The target is a GreA/GreB family elongation factor from Cellvibrionaceae.

Target sequence: MASKPKITLTKDVYERLWKLLELVPEDTITNQLEEELERAKIVTPAKLPDDVVTMHSQVTFTVQSTGKTFTYTLVYPTELDNTENKLSILSPIGSAIIGLKQGQEIDWPISKTQRTTVKVDAVSRAD

Starting binder: MSEEEKELLREIIEMIERDHELIFEIAFGDGGSGKTEEEYEEAYKEFQEEFNEFVEKLRKKLQ

The two are predicted to dock like this:
Amino acid sequence: MASKPKITLTKDVYERLWKLLELVPEDTITNQLEEELERAKIVTPAKLPDDVVTMHSQVTFTVQSTGKTFTYTLVYPTELDNTENKLSILSPIGSAIIGLKQGQEIDWPISKTQRTTVKVDAVSRAD
Amino acid sequence: MSEEEKELLREIIEMIERDHELIFEIAFGDGGSGKTEEEYEEAYKEFQEEFNEFVEKLRKKLQ
């Protein structure tokens, strides 16, 4: 249940996420992201596969507990606005999917007693 | 914390508070979850409590 796939990140994203974690106090969400970062494979931007979720990817994912499918663009918290298509990296689902490849699943605690499994169905880069 | 870091933290707090209900709907949404109304209400209550604790921790770093 605690087993998680390795994630793949570029160095710039990796470093920026660590800086974000330094600013934000430890919590259930931030601990999960920290664990993912500790296991991350770091690649150059040229070597990051097109089907790997990175910051600003448009991601289609299925929340297995409800069976519902969503499409959102993964953003840093300061990039949230009133649009309905952005999902923060500090959210339980945003934290779960960063660095995953299309087709991968991850178990992610939503809260202390609530868990879900998220499957990355599709990844698209906006530009 | 620097003033630049404090300003960033204020922006983070504002943005996550605006997005809170969306995250709950993604996580638990109507239908498909199998939850009874009581289970849904308990999940919401716990989610709210944990979110409020997280926001409080963030605000304390600004003090």

Nothing here has been measured: every structure, and every effect on binding, is a model's prediction.

If you make Lys61Arg in this binder, predicted binding to the target stays put. Lysine, at the end of the binder's second helix, rests on the target's Pro25 and hydrogen-bonds to the backbone of Leu23. Arginine does the same and also reaches the Glu22 backbone, to no apparent benefit. The starting design remains the incumbent, our best so far.

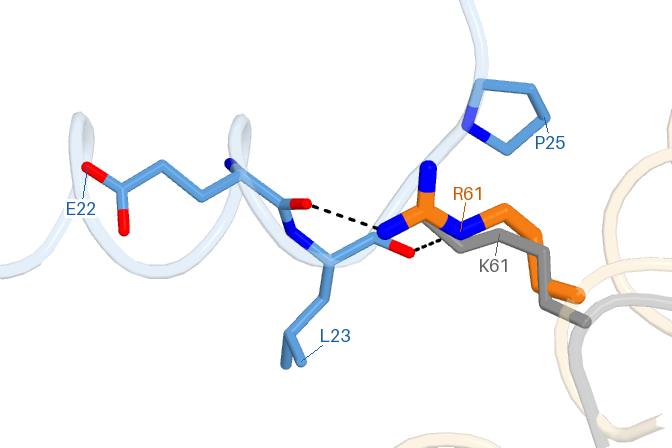
Lys61Arg beside the target's Glu22, Leu23 and Pro25, with the old side chain gray, the new one orange and target residues blue. Here and below, any dashes link polar atoms that lie close in one sampled model; a bond that most other predictions lack is treated as absent in the text.

Following Glu25Phe, modelled binding is essentially unaltered. This glutamate, in the binder's first helix, has no lasting contact with the target, whereas phenylalanine lies against the target's Phe70. A new aromatic contact is evidently no guarantee of progress, and we keep the glutamate.

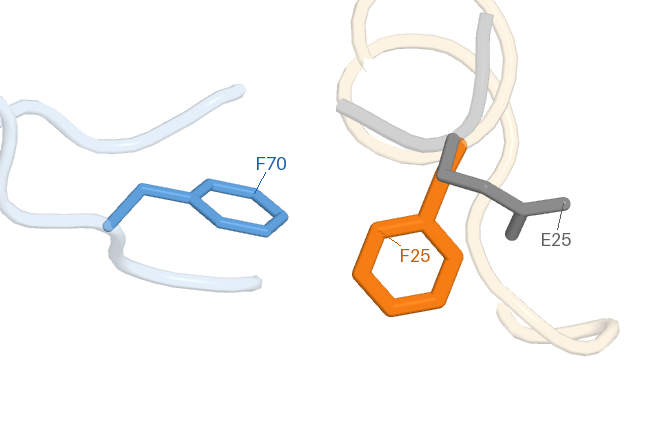
Glu25Phe with the target's Phe70.

The Met15Lys variant, modelled in complex with the target, is seemingly a stronger binder. Methionine, in the first helix, packs against the target's Pro77 and Leu80. Lysine still touches Leu80 and adds hydrogen bonds to the backbone of Thr78 and Leu80. It probably suits the spot because its carbon chain can pack while its amine reaches backbone carbonyls. This candidate becomes the incumbent.

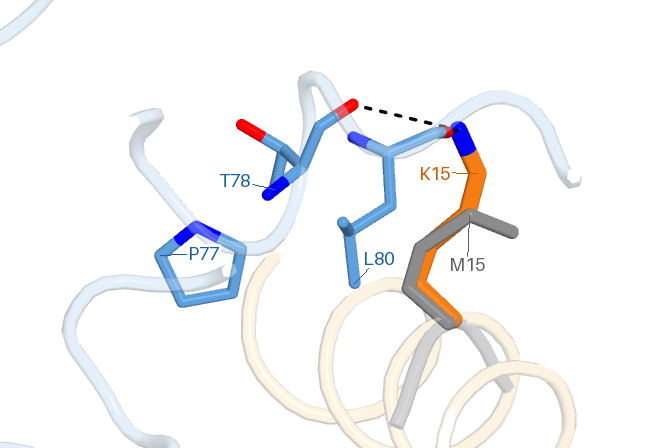
Met15Lys with the target's Pro77, Thr78 and Leu80.

After Leu22Asn and Phe54Trp together, the binder is predicted to bind tighter. In the first helix, Asn22 replaces leucine's packing on the target's Tyr72 with a hydrogen bond. In the second, Trp54 keeps phenylalanine's contacts with the target's Pro25 and Asp27, trades Thr30 for Val24, and hydrogen-bonds to the Pro25 backbone, which a phenylalanine ring cannot do. Either mutation could be responsible, and both go forward.

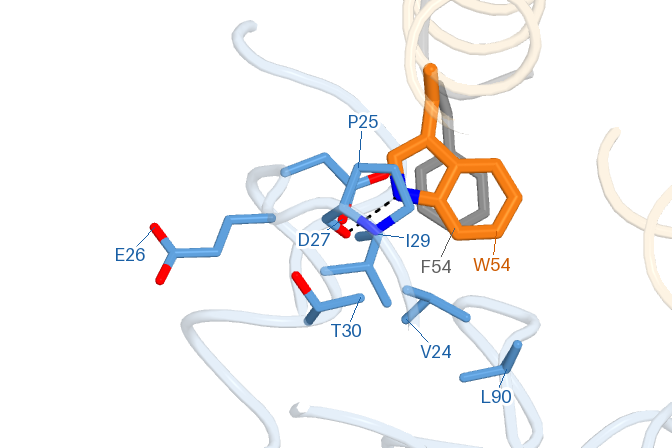
Phe54Trp with the target's Val24, Pro25, Asp27 and Thr30.

Against the incumbent, the candidate with Ile26Met and Phe47His loses on predicted affinity. The binder's Ile26, in the first helix, sits against the target's Phe61, Phe70 and Tyr72, and methionine extends that reach to Leu87 and Ile93. In the second helix, though, His47 only grazes the target's Ile110, where phenylalanine packed. The loss of that nonpolar contact may be the cost, or methionine may fit poorly. We keep neither.

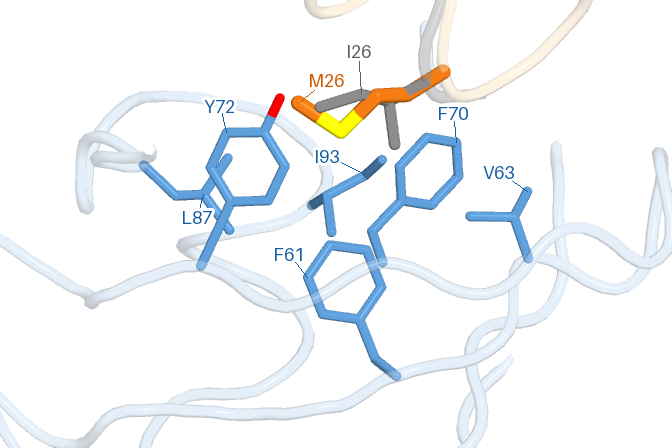
Ile26Met among the target's Phe61, Phe70, Tyr72, Leu87 and Ile93.

If you make Arg18Gly, computed binding stays about where it is. In the incumbent, this first-helix arginine has no persistent partner on the target, and glycine has none either. The side chain appears dispensable, but removing it brings no gain, so it stays.

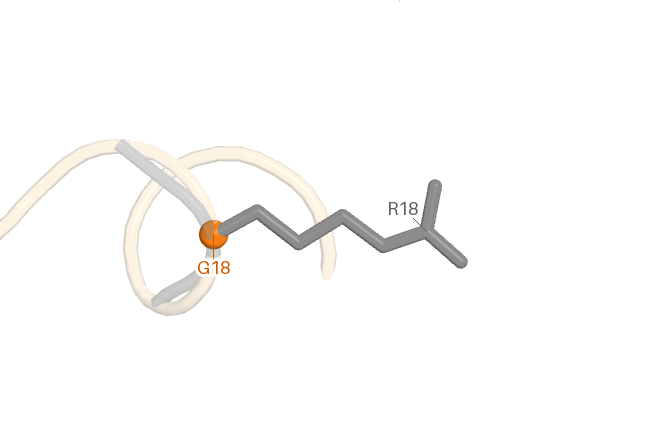
Arg18Gly, with no target residue near enough to be drawn.

Following Lys35Tyr, predicted binding is enhanced. In the loop between the binder's helices, lysine hydrogen-bonds to the target's Gln114. Tyrosine packs against Thr66 instead, and the binder's Ser33 joins it there. Elsewhere, the binder's Ile26 picks up the target's Ile93 and its Glu53 forms a salt bridge with the target's Lys112, while some other packing lapses. The ring may help settle the loop against the target. This is our new incumbent.

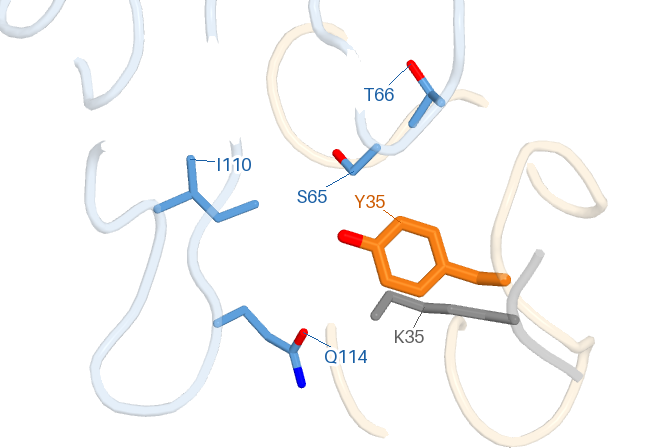
Lys35Tyr with the target's Ser65, Thr66, Ile110 and Gln114.

The variant carrying Ile26Lys and Glu50Gln is, as modelled, a much weaker binder. Lys26 still touches the target's Phe70 and Tyr72, but leaves Phe61 and Ile93 and hydrogen-bonds to the Glu84 backbone. Glu50, in the binder's second helix, packs against the target's Ser111 and Lys112 and hydrogen-bonds to the Lys112 backbone; glutamine holds none of this. Putting a charge in a hydrophobic site and removing one beside a lysine could both hurt. We drop the pair.

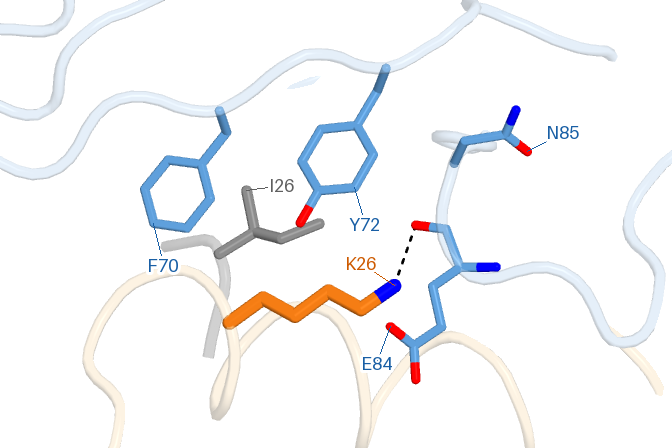
Ile26Lys with the target's Phe70, Tyr72, Glu84 and Asn85, the old binder laid onto the new pose.

After Ala27Pro and Glu50Met, the binder likely binds far more loosely. Alanine packs on the target's Ile110, whereas proline meets Trp108 and, lacking a backbone hydrogen to donate, may distort the binder's first helix. Met50 abandons the target's Ser111 and Lys112 for Thr28 and Ile29. We cannot divide the blame, and the incumbent stands.

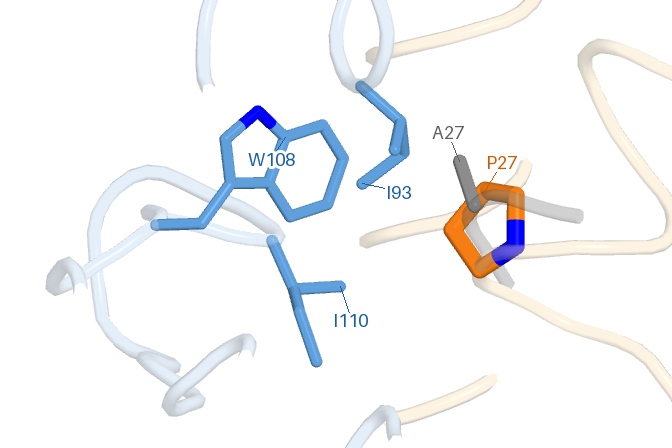
Ala27Pro with the target's Ile93, Trp108 and Ile110.

Against the incumbent, the Ile26Leu and Glu50Arg candidate loses heavily on computed affinity. Leucine touches the same target residues as isoleucine, but Arg50 finds no stable partner and brings a positive charge to a position that faced the target's Lys112. That makes arginine the likelier culprit, although leucine's different shape could matter too. Both are discarded.

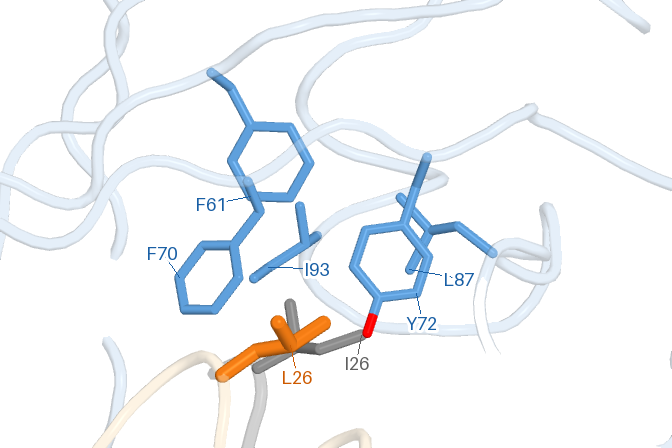
Ile26Leu among the target's Phe61, Phe70, Tyr72, Leu87 and Ile93.

If you make Leu58Ala, predicted binding holds roughly steady. Late in the binder's second helix, leucine touches the target's Pro25, and so does the much smaller alanine. Leucine's extra bulk seems to add little here, but with nothing gained we retain it.

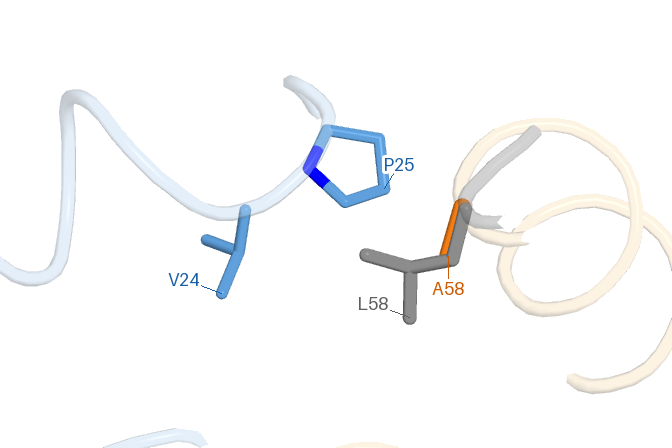
Leu58Ala with the target's Val24 and Pro25.

Following Leu9Trp and Trp54Met, modelled binding is sharply reduced. Leu9, early in the binder's first helix, packs against the target's Leu23 and Val24. Tryptophan there meets Leu20, Leu23 and Pro77, while the binder's Glu5 and Leu8 lose hold of Leu23. Met54 merely brushes the target's Pro25 and Asp27, giving up the backbone hydrogen bond and the packing on Val24 and Leu90. Crowding at one position and a gap at the other are both plausible, and neither mutation survives.

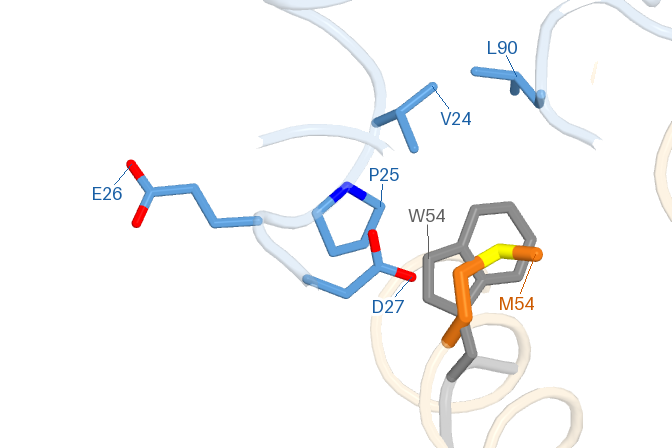
Trp54Met with the target's Val24, Pro25, Asp27 and Leu90.

The Ile23Tyr variant, modelled on the target, appears to be a weaker binder. Isoleucine, in the first helix, touches the target's Ser91, and tyrosine adds Leu87 and Ser88. But the binder's Asp19, Ile26 and Tyr35 lose their respective contacts with the target's Leu80, Ile93 and Thr66. The larger ring may gain its contacts by nudging the binder out of place. We stay with isoleucine.

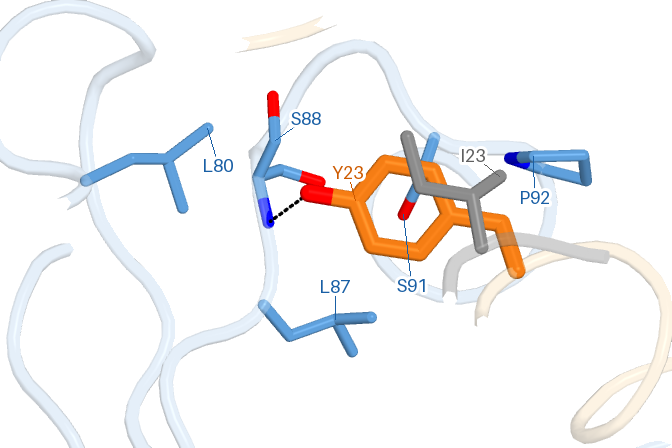
Ile23Tyr with the target's Leu80, Leu87, Ser88, Ser91 and Pro92.

After Leu9Tyr and Ile26Phe, the binder is expected to bind much more loosely. The model cannot place it on the target with confidence, so we have no new contacts to interpret. Both mutations put rings where aliphatic side chains packed, Leu9 against the target's Leu23 and Val24, and Ile26 against its aromatic cluster. Excess bulk is only a guess. The incumbent is unchanged.

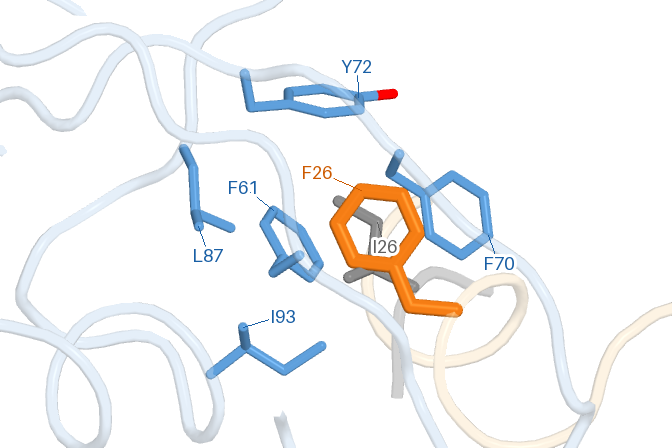
Ile26Phe with the target's Phe61, Phe70, Tyr72, Leu87 and Ile93.

Against the incumbent, the Ile26Trp variant loses by a wide margin on predicted affinity. Tryptophan packs on the target's Phe70, Tyr72 and Leu87 and hydrogen-bonds to Tyr72, but misses Phe61 and Ile93. The binder's Asn22 also loses its hydrogen bond to Tyr72. With just one mutation, the inference is cleaner: the site seems too tight for this ring. We set it aside.

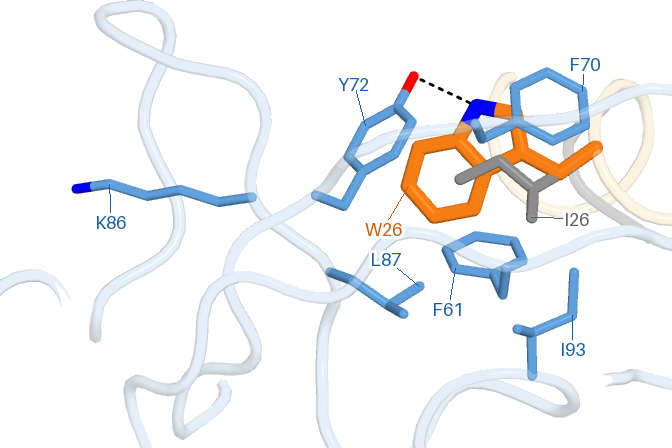
Ile26Trp with the target's Phe61, Phe70, Tyr72, Leu87 and Ile93.

If you make Ile26Val and Lys57Arg together, predicted binding goes up. Valine keeps isoleucine's contacts with the target's Phe61, Phe70, Tyr72 and Ile93. Arg57, in the second helix, packs on the target's Pro25 and hydrogen-bonds to the Glu26 backbone, just as lysine does. The contacts therefore do not explain the gain. A compact, branched residue at binder position 26 would fit the earlier results, but arginine may deserve the credit. Both enter the incumbent.

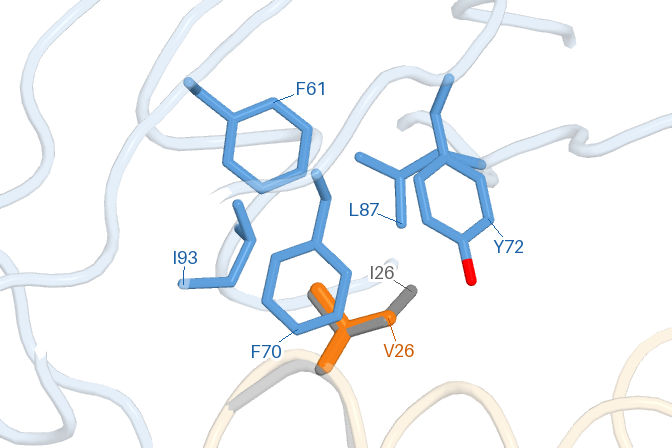
Ile26Val among the target's Phe61, Phe70, Tyr72, Leu87 and Ile93.

Following Leu58Met, computed binding is enhanced. Leucine touches the target's Pro25, while methionine reaches Val24 as well, and the binder's nearby Trp54 regains contact with the target's Leu90. Recall that alanine, which also touched only Pro25, tied with leucine. The benefit may therefore come from a flexible chain that extends to Val24. We carry methionine forward.

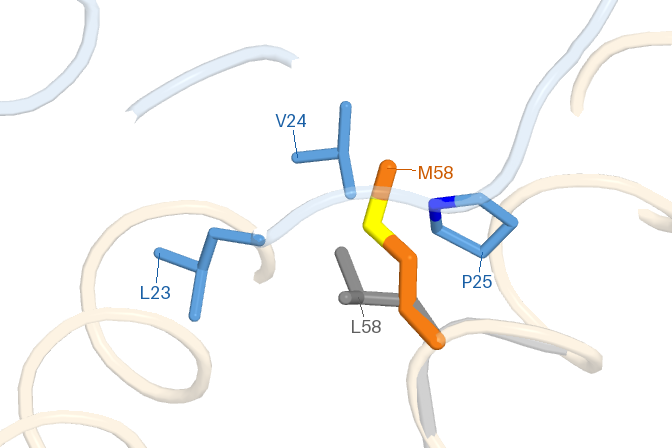
Leu58Met with the target's Leu23, Val24 and Pro25.

The Glu11Asp variant, modelled with the target, is seemingly no different as a binder. Both acidic side chains, in the first helix, rest against the target's Thr78. The binder's Lys15 shifts its backbone hydrogen bond from the target's Leu80 to Thr78, apparently an even exchange. We keep glutamate.

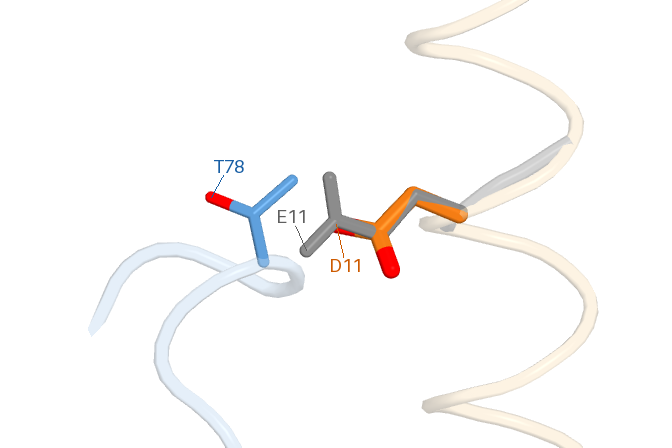
Glu11Asp with the target's Thr78.

The best design overall is thus the incumbent carrying Met15Lys, Leu22Asn, Ile26Val, Lys35Tyr, Phe54Trp, Lys57Arg and Leu58Met. Its interface is modelled with confidence, and it is predicted to bind far better than the starting design.

Final binder: MSEEEKELLREIIEKIERDHENIFEVAFGDGGSGYTEEEYEEAYKEFQEEFNEWVERMRKKLQ

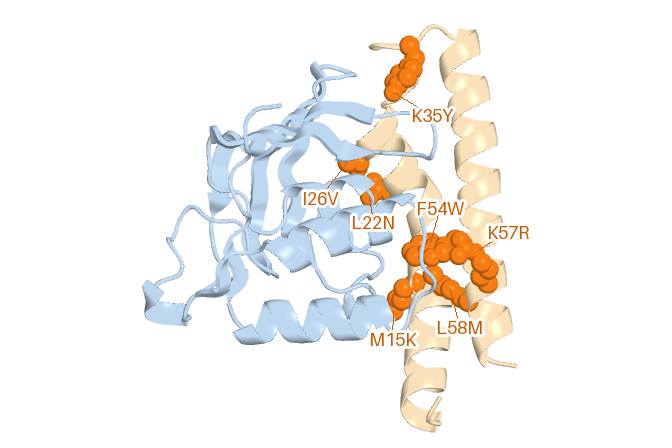
The whole final complex, with the target pale blue, the binder pale orange and side chains that differ from the start as orange spheres.

So what does this target want from a binder? Against its Phe61, Phe70, Tyr72 and Ile93, the predictions favor a compact, branched hydrophobic residue at binder position 26, valine or isoleucine. Close by, the best design has Asn22 hydrogen-bonding to the target's Tyr72, and Ala27 and Phe28 covering its Ile110.

Along the target's Leu23 to Asp27 loop, the predictions favor nonpolar packing combined with hydrogen bonds to the backbone. The binder supplies these through Leu9, Trp54, Met58 and the long basic side chains at 57 and 61, though Trp54 and Arg57, like Asn22 and Val26, were only introduced in pairs. Single mutations support Met58, along with a lysine at binder position 15 for the backbone around the target's Thr78 and Leu80, and a tyrosine at 35 against its Thr66. Facing the target's Ser111 and Lys112, the binder's Glu50 looks worth keeping: every candidate that replaced it fared far worse, though each carried a second mutation.

The predictions argue against large rings at binder positions 23 and 26. Less certainly, they also disfavor rings at 9, a charge at 26, proline at 27, histidine at 47 and methionine at 54. Throughout, a new contact is a poor guide by itself, so check whether the contacts already in place survive it.